# Mutating an antibody Fv against HypA

The target was the hydrogenase maturation factor HypA from Bacillota.

Target sequence: MHELGIVFHIINSLESVGRENQLTQVANVTLEIGEVSGVVDSYLKDCWKWASEKSSLLRGAKLITQEIPAVTYCEDCHQTYGTVEHGKVCPFCLGGNTYLVAGNEFNIKEIEAC

Starting Fv, numbered sequentially along each chain: VH: QVQLVQSGAEVKKPGSSVKVSCKASGYDFKIHYTHWVRQAPGQGLEWMGEIIALFDTTDYNQRFKGRVTITADESTSTAYMELSSLRSEDTAVYYCARDGDYYLPALDIWGQGTLVTVSS VL: DIVMTQTPLSLSVTPGQPASISCRSSQSLLNLFNFIDLHWYLQKPGQSPQLLIYEASKRFSGVPDRFSGSGSGTDFTLKISRVEAEDVGVYYCMQSVSDPWTFGQGTKLEIK

Co-folded model of the target and the binder:
Amino acid sequence: MHELGIVFHIINSLESVGRENQLTQVANVTLEIGEVSGVVDSYLKDCWKWASEKSSLLRGAKLITQEIPAVTYCEDCHQTYGTVEHGKVCPFCLGGNTYLVAGNEFNIKEIEAC
Amino acid sequence: QVQLVQSGAEVKKPGSSVKVSCKASGYDFKIHYTHWVRQAPGQGLEWMGEIIALFDTTDYNQRFKGRVTITADESTSTAYMELSSLRSEDTAVYYCARDGDYYLPALDIWGQGTLVTVSS
Amino acid sequence: DIVMTQTPLSLSVTPGQPASISCRSSQSLLNLFNFIDLHWYLQKPGQSPQLLIYEASKRFSGVPDRFSGSGSGTDFTLKISRVEAEDVGVYYCMQSVSDPWTFGQGTKLEIK
Repeated sequence: MHELGIVFHIINSLESVGRENQLTQVANVTLEIGEVSGVVDSYLKDCWKWASEKSSLLRGAKLITQEIPAVTYCEDCHQTYGTVEHGKVCPFCLGGNTYLVAGNEFNIKEIEAC
Repeated sequence: QVQLVQSGAEVKKPGSSVKVSCKASGYDFKIHYTHWVRQAPGQGLEWMGEIIALFDTTDYNQRFKGRVTITADESTSTAYMELSSLRSEDTAVYYCARDGDYYLPALDIWGQGTLVTVSS
Repeated sequence: DIVMTQTPLSLSVTPGQPASISCRSSQSLLNLFNFIDLHWYLQKPGQSPQLLIYEASKRFSGVPDRFSGSGSGTDFTLKISRVEAEDVGVYYCMQSVSDPWTFGQGTKLEIK
């Protein structure tokens, strides 16, 4: 996962929003990041610090991250379970007909700006 | 004139090490990922790992973990790949390549390749 | 690791005729922003690989419009509408959604 590419994507989106809404400064950006998304939080924040300094809109803005727990659904017994603990094998019925229902997200949840 | 120029071919004995260089020009080396990919004779392509000089951050293919070291020298815009404990199956052409503009995770510019031959 | 499977492994085509190469992945190649991290490369004889198609369907700069890519999820196709002599070489698909990055086995294209 190239966290720097993620950060530039976010910055470009926010600069577009800023132009459309005549924003001059962003104080905080809050992201929702899935537990199994593959994003390394510390790398993402280091990338943000470096990249955001290049934007007059985003200079000094803090990046806040909130984890979305990974959850898997079993088609065999219709139960949900924690993905990280059990993986693809259902802990209730030992079936393998399972799929991820949460924990792979990446969302810009909110921004605080003027 | 974006390009990657690699060091010349090498012949090595089993158990030794090789260090291949990859000099970048025509772009900002510091903020691009540089990747290493190898190709054994008559075979396909195998990703070895990556580096970005901005954070001095590396990531390795697990099958090479413990034998491969990737480094970068920002002052000379040069990446290096060192492979240790060489064996005959390490005979291959070693390529460096970079990611695309705006961090597109595709290899848009490739070096010319460096043949490393491991024989006794 | 994500396994990338190409078919066919070898293809012999009369000049001017179309060619089609399939690539199948062991899991979805959709990234966090809903872009497809599936790319196609051509390695001409004696040369380094060169990027042809990125994000499943986008032609890289300088690639002729006879090359096109399509697909989604786990099934992808590279098509050449009219094969020319310069198209000879080995074609590789590659995924970059997950580390380690992995390539298909390659498809050798030859002219009859």

Nothing was measured in a laboratory: every structure and every effect came from computation.

## Step 1: heavy I52L + light F33L

Predicted affinity increased with heavy I52L + light F33L, and this variant became the reference, the best design so far. Light Leu33 rested against target Ile6, His9 and Phe106, just as the phenylalanine had, so this largely nonpolar patch apparently did not require an aromatic partner. Heavy Leu52 grazed target Tyr43 as well as Leu4, and heavy Thr57 gained a hydrogen bond to that tyrosine. The bond may have helped, but neither mutation could be credited alone.

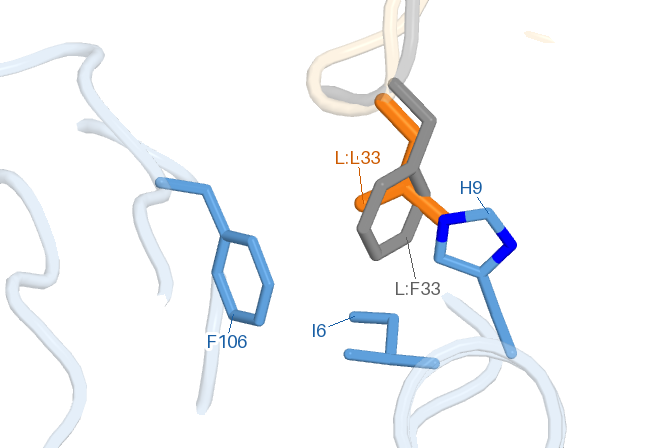
Light F33L beside target Ile6, His9 and Phe106, with the old side chain gray, the new one orange and target residues blue. Dashes in these pictures mark polar contacts in a single prediction; the text follows the consensus of the predictions, so the two can differ.

## Step 2: heavy D99E + Y102S + Y103V

The calculation favored heavy D99E + Y102S + Y103V, and all three entered the reference. Heavy Asp99 had only brushed target His2, whereas glutamate, one methylene longer, reached it with a hydrogen bond. The other two CDR-H3 positions traded roles. Heavy Tyr103 had covered target Leu4, Gly5 and Phe8, but valine there made no lasting contact, while heavy Ser102 settled on Gly5 and Phe8 from a previously idle position. Heavy Leu52 also closed onto target Leu4.

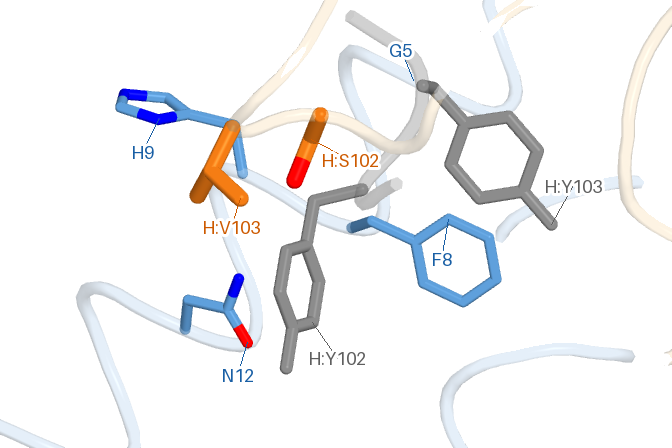
Heavy Y103V + Y102S near target Gly5, Phe8, His9 and Asn12, with the old binder laid onto the new pose.

## Step 3: heavy L54M + E99Q

Heavy L54M + E99Q was strongly disfavored and was dropped. In the reference, heavy Leu54 lay against target Trp50 and heavy Glu99 bonded to target His2. The variant could not be placed reliably, so its contacts were unknown. A neutral amide may have been a poorer partner for histidine than a carboxylate, although the more flexible methionine could also have contributed.

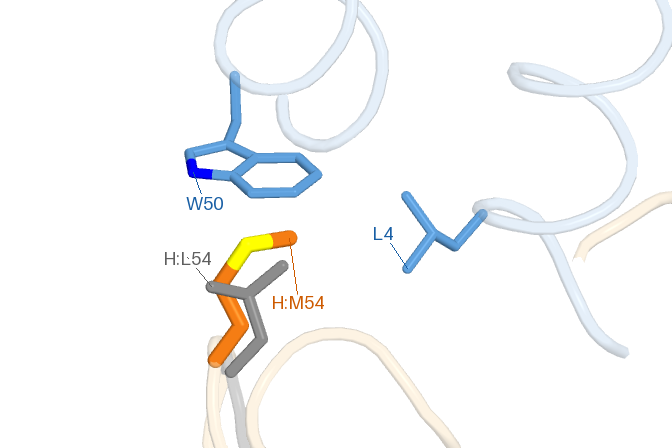
Heavy L54M with target Leu4 and Trp50.

## Step 4: heavy T57L + light L32R

With heavy T57L + light L32R, predicted affinity decreased sharply, and the reference stood. Heavy Leu57 still touched target Tyr43 but lacked the hydroxyl for threonine's hydrogen bond, and heavy Phe55 lost its contact with the same ring. Light Leu32 had leaned on target Ser37; arginine bonded to that residue's backbone and lay against target Val39. A new hydrogen bond was thus no guarantee of a better design.

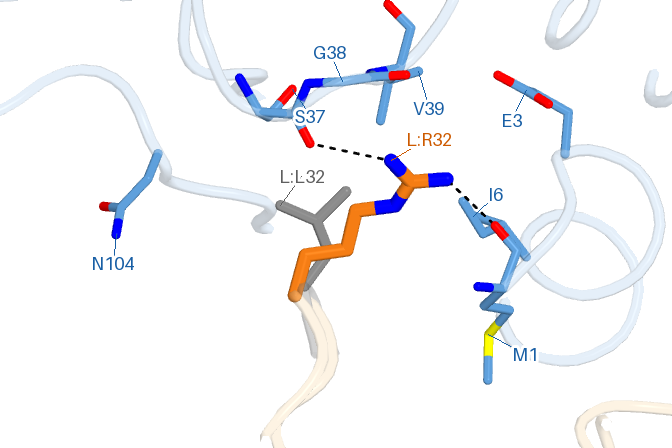
Light L32R among target residues including Ser37, Val39 and Asn104.

## Step 5: heavy Y33R + T57V + light D37A

The calculation strongly disfavored heavy Y33R + T57V + light D37A, so none was kept. Heavy Arg33 bonded to target His2, but heavy Glu50 no longer packed against that histidine. Target Tyr43 lost its hydrogen bonds from heavy Tyr33 and Thr57, a plausible cost of removing both hydroxyls. Light Ala37 gave up a marginal contact with target Met1, while heavy Val103 picked up target His9.

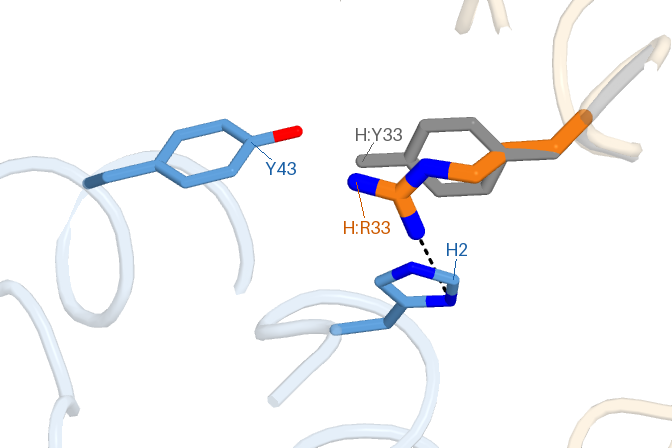
Heavy Y33R with target His2 and Tyr43.

## Step 6: heavy Y33L + E99L

Heavy Y33L + E99L brought a large decrease in predicted affinity and was set aside. Both original residues had met target His2, and the tyrosine had also bonded to target Tyr43. No dependable structure emerged, but leucine side chains cannot form hydrogen bonds, so lost polar contacts were a reasonable suspicion.

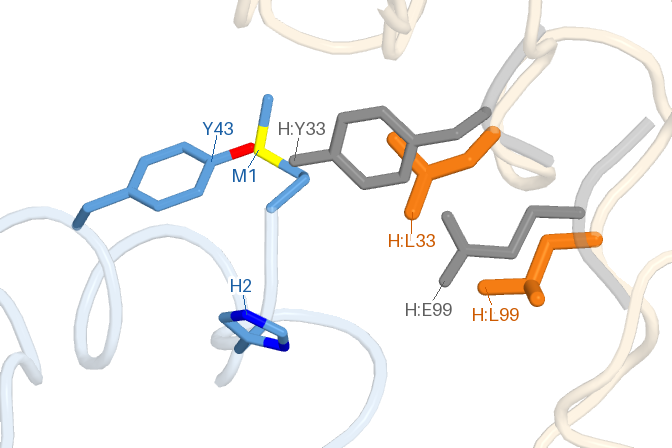
Heavy Y33L + E99L near target Met1, His2 and Tyr43.

## Step 7: heavy K30E + H35Y + light L33F

Predicted affinity fell steeply for heavy K30E + H35Y + light L33F, leaving the reference unchanged. Heavy Glu30 lost lysine's faint contact with target Trp50, and heavy Tyr35 bonded to target His2, which the original histidine had only skimmed. Light Phe33 covered the same target residues as leucine: Met1, Ile6, His9 and Phe106. These contacts did not explain so large a loss.

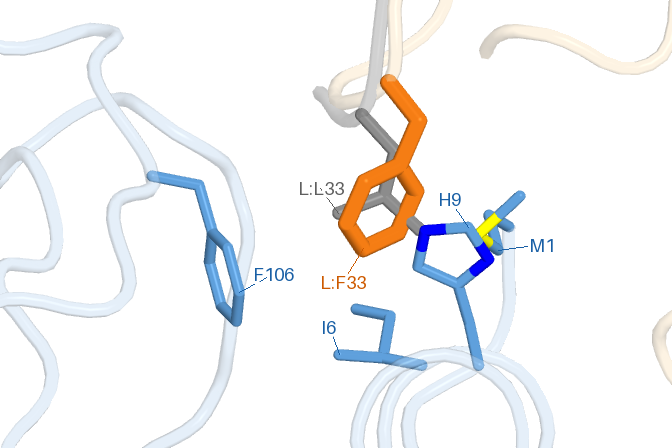
Light L33F against target Met1, Ile6, His9 and Phe106.

## Step 8: heavy I31Y + light V97L

Heavy I31Y + light V97L was heavily disfavored and went no further. Locally, little changed: heavy position 31 stayed on target Trp50, and light position 97 still hardly reached target Met1. However, target Tyr43 lost both its packing with heavy Phe55 and its bond to heavy Thr57. The added bulk may have shifted how the antibody sat.

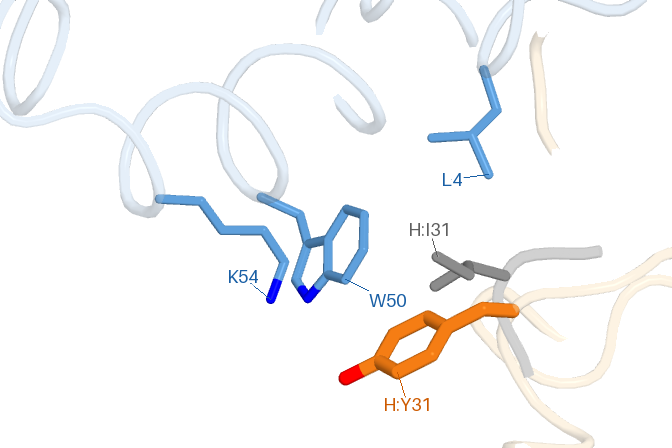
Heavy I31Y near target Leu4, Trp50 and Lys54.

## Step 9: heavy T57Q + E99L + light D37N

Heavy T57Q + E99L + light D37N decreased predicted affinity and was not retained. Heavy Gln57 and Leu99 touched target Tyr43 and His2, respectively, but without the earlier hydrogen bonds. Heavy Phe55 came away from Tyr43, and light Asn37 lost a weak contact with target Met1. Heavy Tyr33 gained bonds to the target backbone at Glu3 and Leu4, plus packing on Leu4, which apparently did not make up the difference.

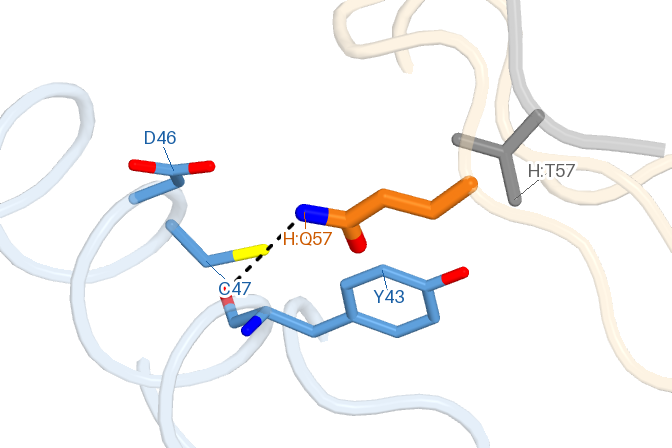
Heavy T57Q beside target Tyr43, Asp46 and Cys47.

## Step 10: heavy F55N

On its own, heavy F55N caused a large drop in predicted affinity, so phenylalanine stayed. Its ring had spread across target Tyr43, Asp46 and Cys47, a helical surface that the small, polar asparagine scarcely reached. Heavy Thr57 also lost its bond to Tyr43 and light Leu33 left target Ile6, though heavy Lys30 gained target Trp50. This isolated mutation suggested that the ring both buried surface and steadied other contacts.

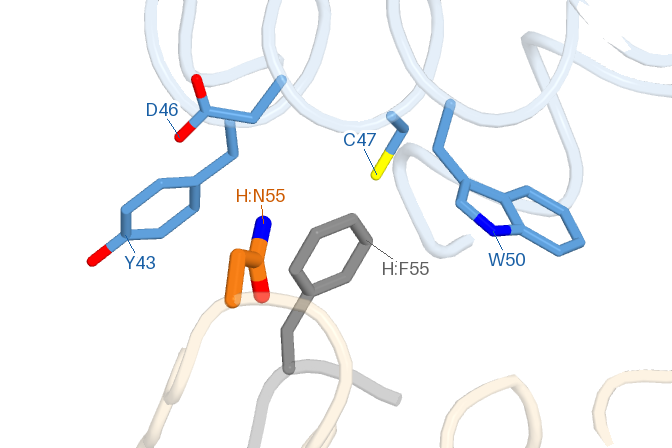
Heavy F55N with target Tyr43, Asp46, Cys47 and Trp50.

## Step 11: heavy E50N + F55S + E99L

Heavy E50N + F55S + E99L was strongly disfavored by the calculation and discarded. It removed both glutamates that had bonded to target His2, along with the ring covering target Tyr43, Asp46 and Cys47. The modelled placement was too uncertain to interpret, perhaps because two anchoring sites were weakened at once.

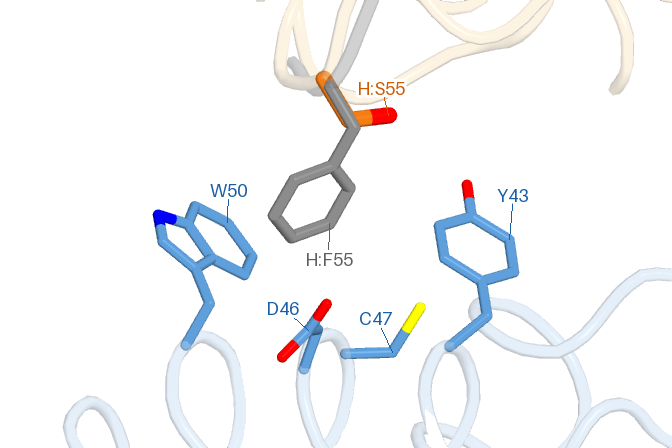
Heavy F55S near target Tyr43, Asp46, Cys47 and Trp50, with the variant laid onto the earlier design's pose.

## Step 12: heavy Y33R + S102D

Predicted affinity decreased greatly with heavy Y33R + S102D, and the reference held. Heavy Arg33 bonded to target His2 but lacked tyrosine's bond to target Tyr43. Heavy Glu50 and Glu99 both lost their bonds to that histidine, as though arginine competed with them. Heavy Asp102 only grazed target Gly5, Phe8 and Asn12; its charge may have suited the nonpolar Gly5 and Phe8 surface less well than neutral serine.

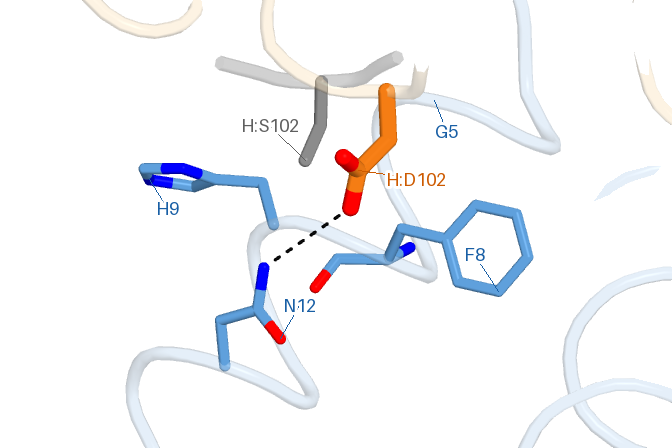
Heavy S102D facing target Gly5, Phe8, His9 and Asn12.

## Step 13: heavy L54V + light N31M + V97T

The calculation weighed heavily against heavy L54V + light N31M + V97T, and all were left behind. Heavy Leu54 had contacted target Trp50, while light Asn31 and, marginally, light Val97 had met target Met1. The shorter valine might have fallen short of Trp50, but without a trustworthy structure the cause remained open.

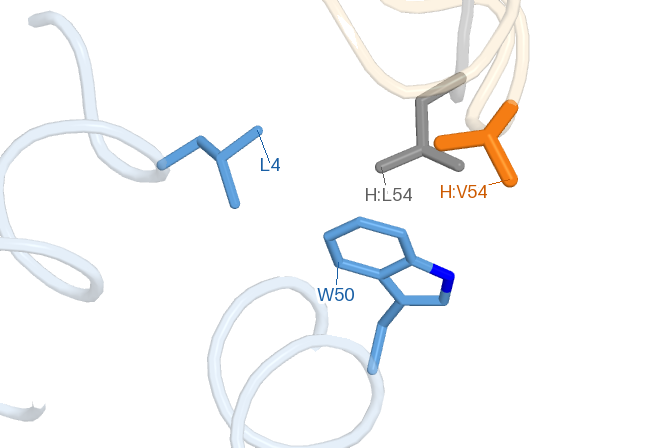
Heavy L54V with target Leu4 and Trp50.

## Step 14: heavy S102Y

Heavy S102Y increased predicted affinity and joined the reference. Tyrosine kept serine's contacts with target Gly5 and Phe8, extended along the helix to His9 and Asn12, and hydrogen-bonded to Asn12. A broad ring with a polar tip seemed well matched to this mixed surface. The same tyrosine had made no steady contact in the starting design, so its value probably depended on its surroundings, perhaps on valine replacing heavy Tyr103.

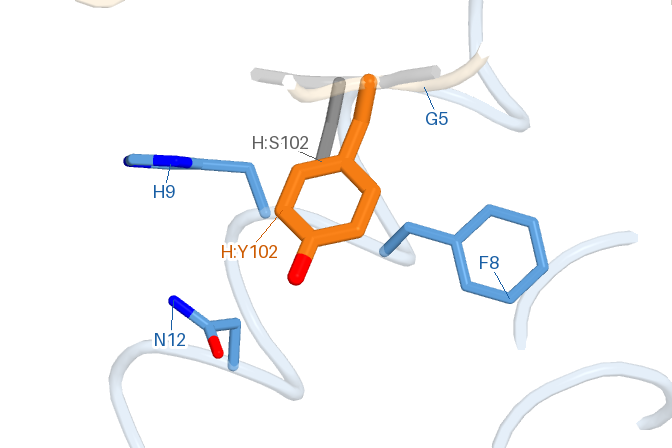
Heavy S102Y alongside target Gly5, Phe8, His9 and Asn12.

## Step 15: heavy Y102G

Against the new reference, heavy Y102G was disfavored, and tyrosine remained. Glycine merely brushed target Gly5 and Phe8, losing the packing on His9 and Asn12 as well as the hydrogen bond. The missing side chain was the simplest explanation, though a floppier loop may have added to the cost.

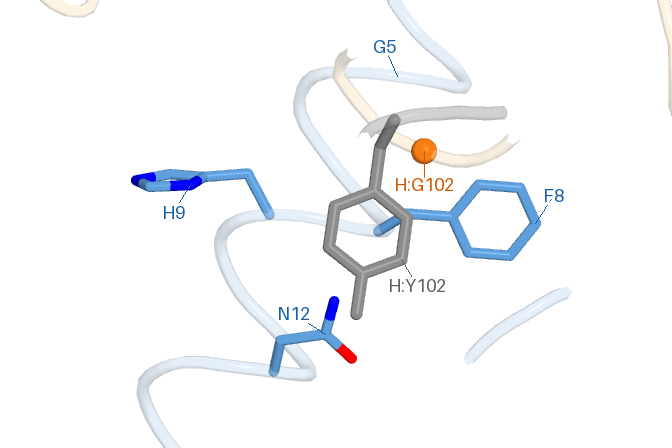
Heavy Y102G near target Gly5, Phe8, His9 and Asn12.

## Step 16: heavy I31W + light V97I

A large decrease in predicted affinity followed heavy I31W + light V97I, and neither was adopted. Heavy Trp31 kept isoleucine's contact with target Trp50 and added target Phe8 and Lys54, while light position 97 stayed at the fringe of target Met1. The contacts did not account for the loss, although step 8 had also enlarged these two positions and fared similarly.

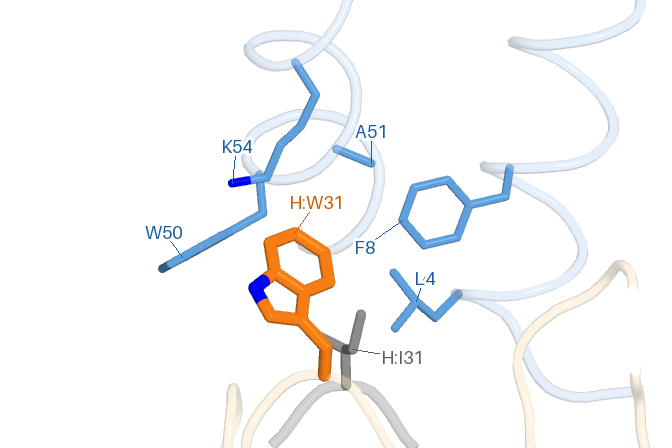
Heavy I31W among target Leu4, Phe8, Trp50, Ala51 and Lys54.

## The resulting design

The best design was the reference from step 14, with predicted affinity far above the start and an interface modelled with moderate confidence. It carried heavy I52L + D99E + Y103V and light F33L; heavy position 102 had returned to tyrosine.

Final Fv: VH: QVQLVQSGAEVKKPGSSVKVSCKASGYDFKIHYTHWVRQAPGQGLEWMGEILALFDTTDYNQRFKGRVTITADESTSTAYMELSSLRSEDTAVYYCAREGDYVLPALDIWGQGTLVTVSS VL: DIVMTQTPLSLSVTPGQPASISCRSSQSLLNLLNFIDLHWYLQKPGQSPQLLIYEASKRFSGVPDRFSGSGSGTDFTLKISRVEAEDVGVYYCMQSVSDPWTFGQGTKLEIK

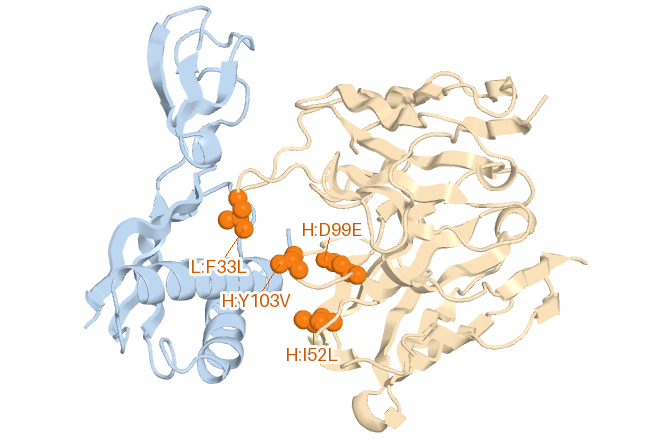
The whole final complex, with the target pale blue, the binder pale orange and side chains that differ from the start as orange spheres.

## What the predictions favored against HypA

The clearest evidence, from single mutations, favored aromatic side chains on the target's helices: heavy Phe55 across Tyr43, Asp46, Cys47 and Trp50, and heavy Tyr102 along Gly5, Phe8, His9 and Asn12.

Combined mutations pointed, less directly, to a polar network. Heavy Glu50 and Glu99 offered carboxylates to target His2, and heavy Tyr33 and Thr57 offered hydroxyls to target Tyr43. Around them, the favored design used medium-sized aliphatic residues: heavy Ile31 and Leu54 on target Trp50, heavy Leu52 on target Leu4, and light Leu33 on target Met1, Ile6, His9 and Phe106.

The predictions argued against shrinking either aromatic anchor in this setting. They also disfavored combinations that removed those carboxylates or hydroxyls, placed arginine at heavy 33, or enlarged heavy 31 and light 97 together, even when new contacts appeared.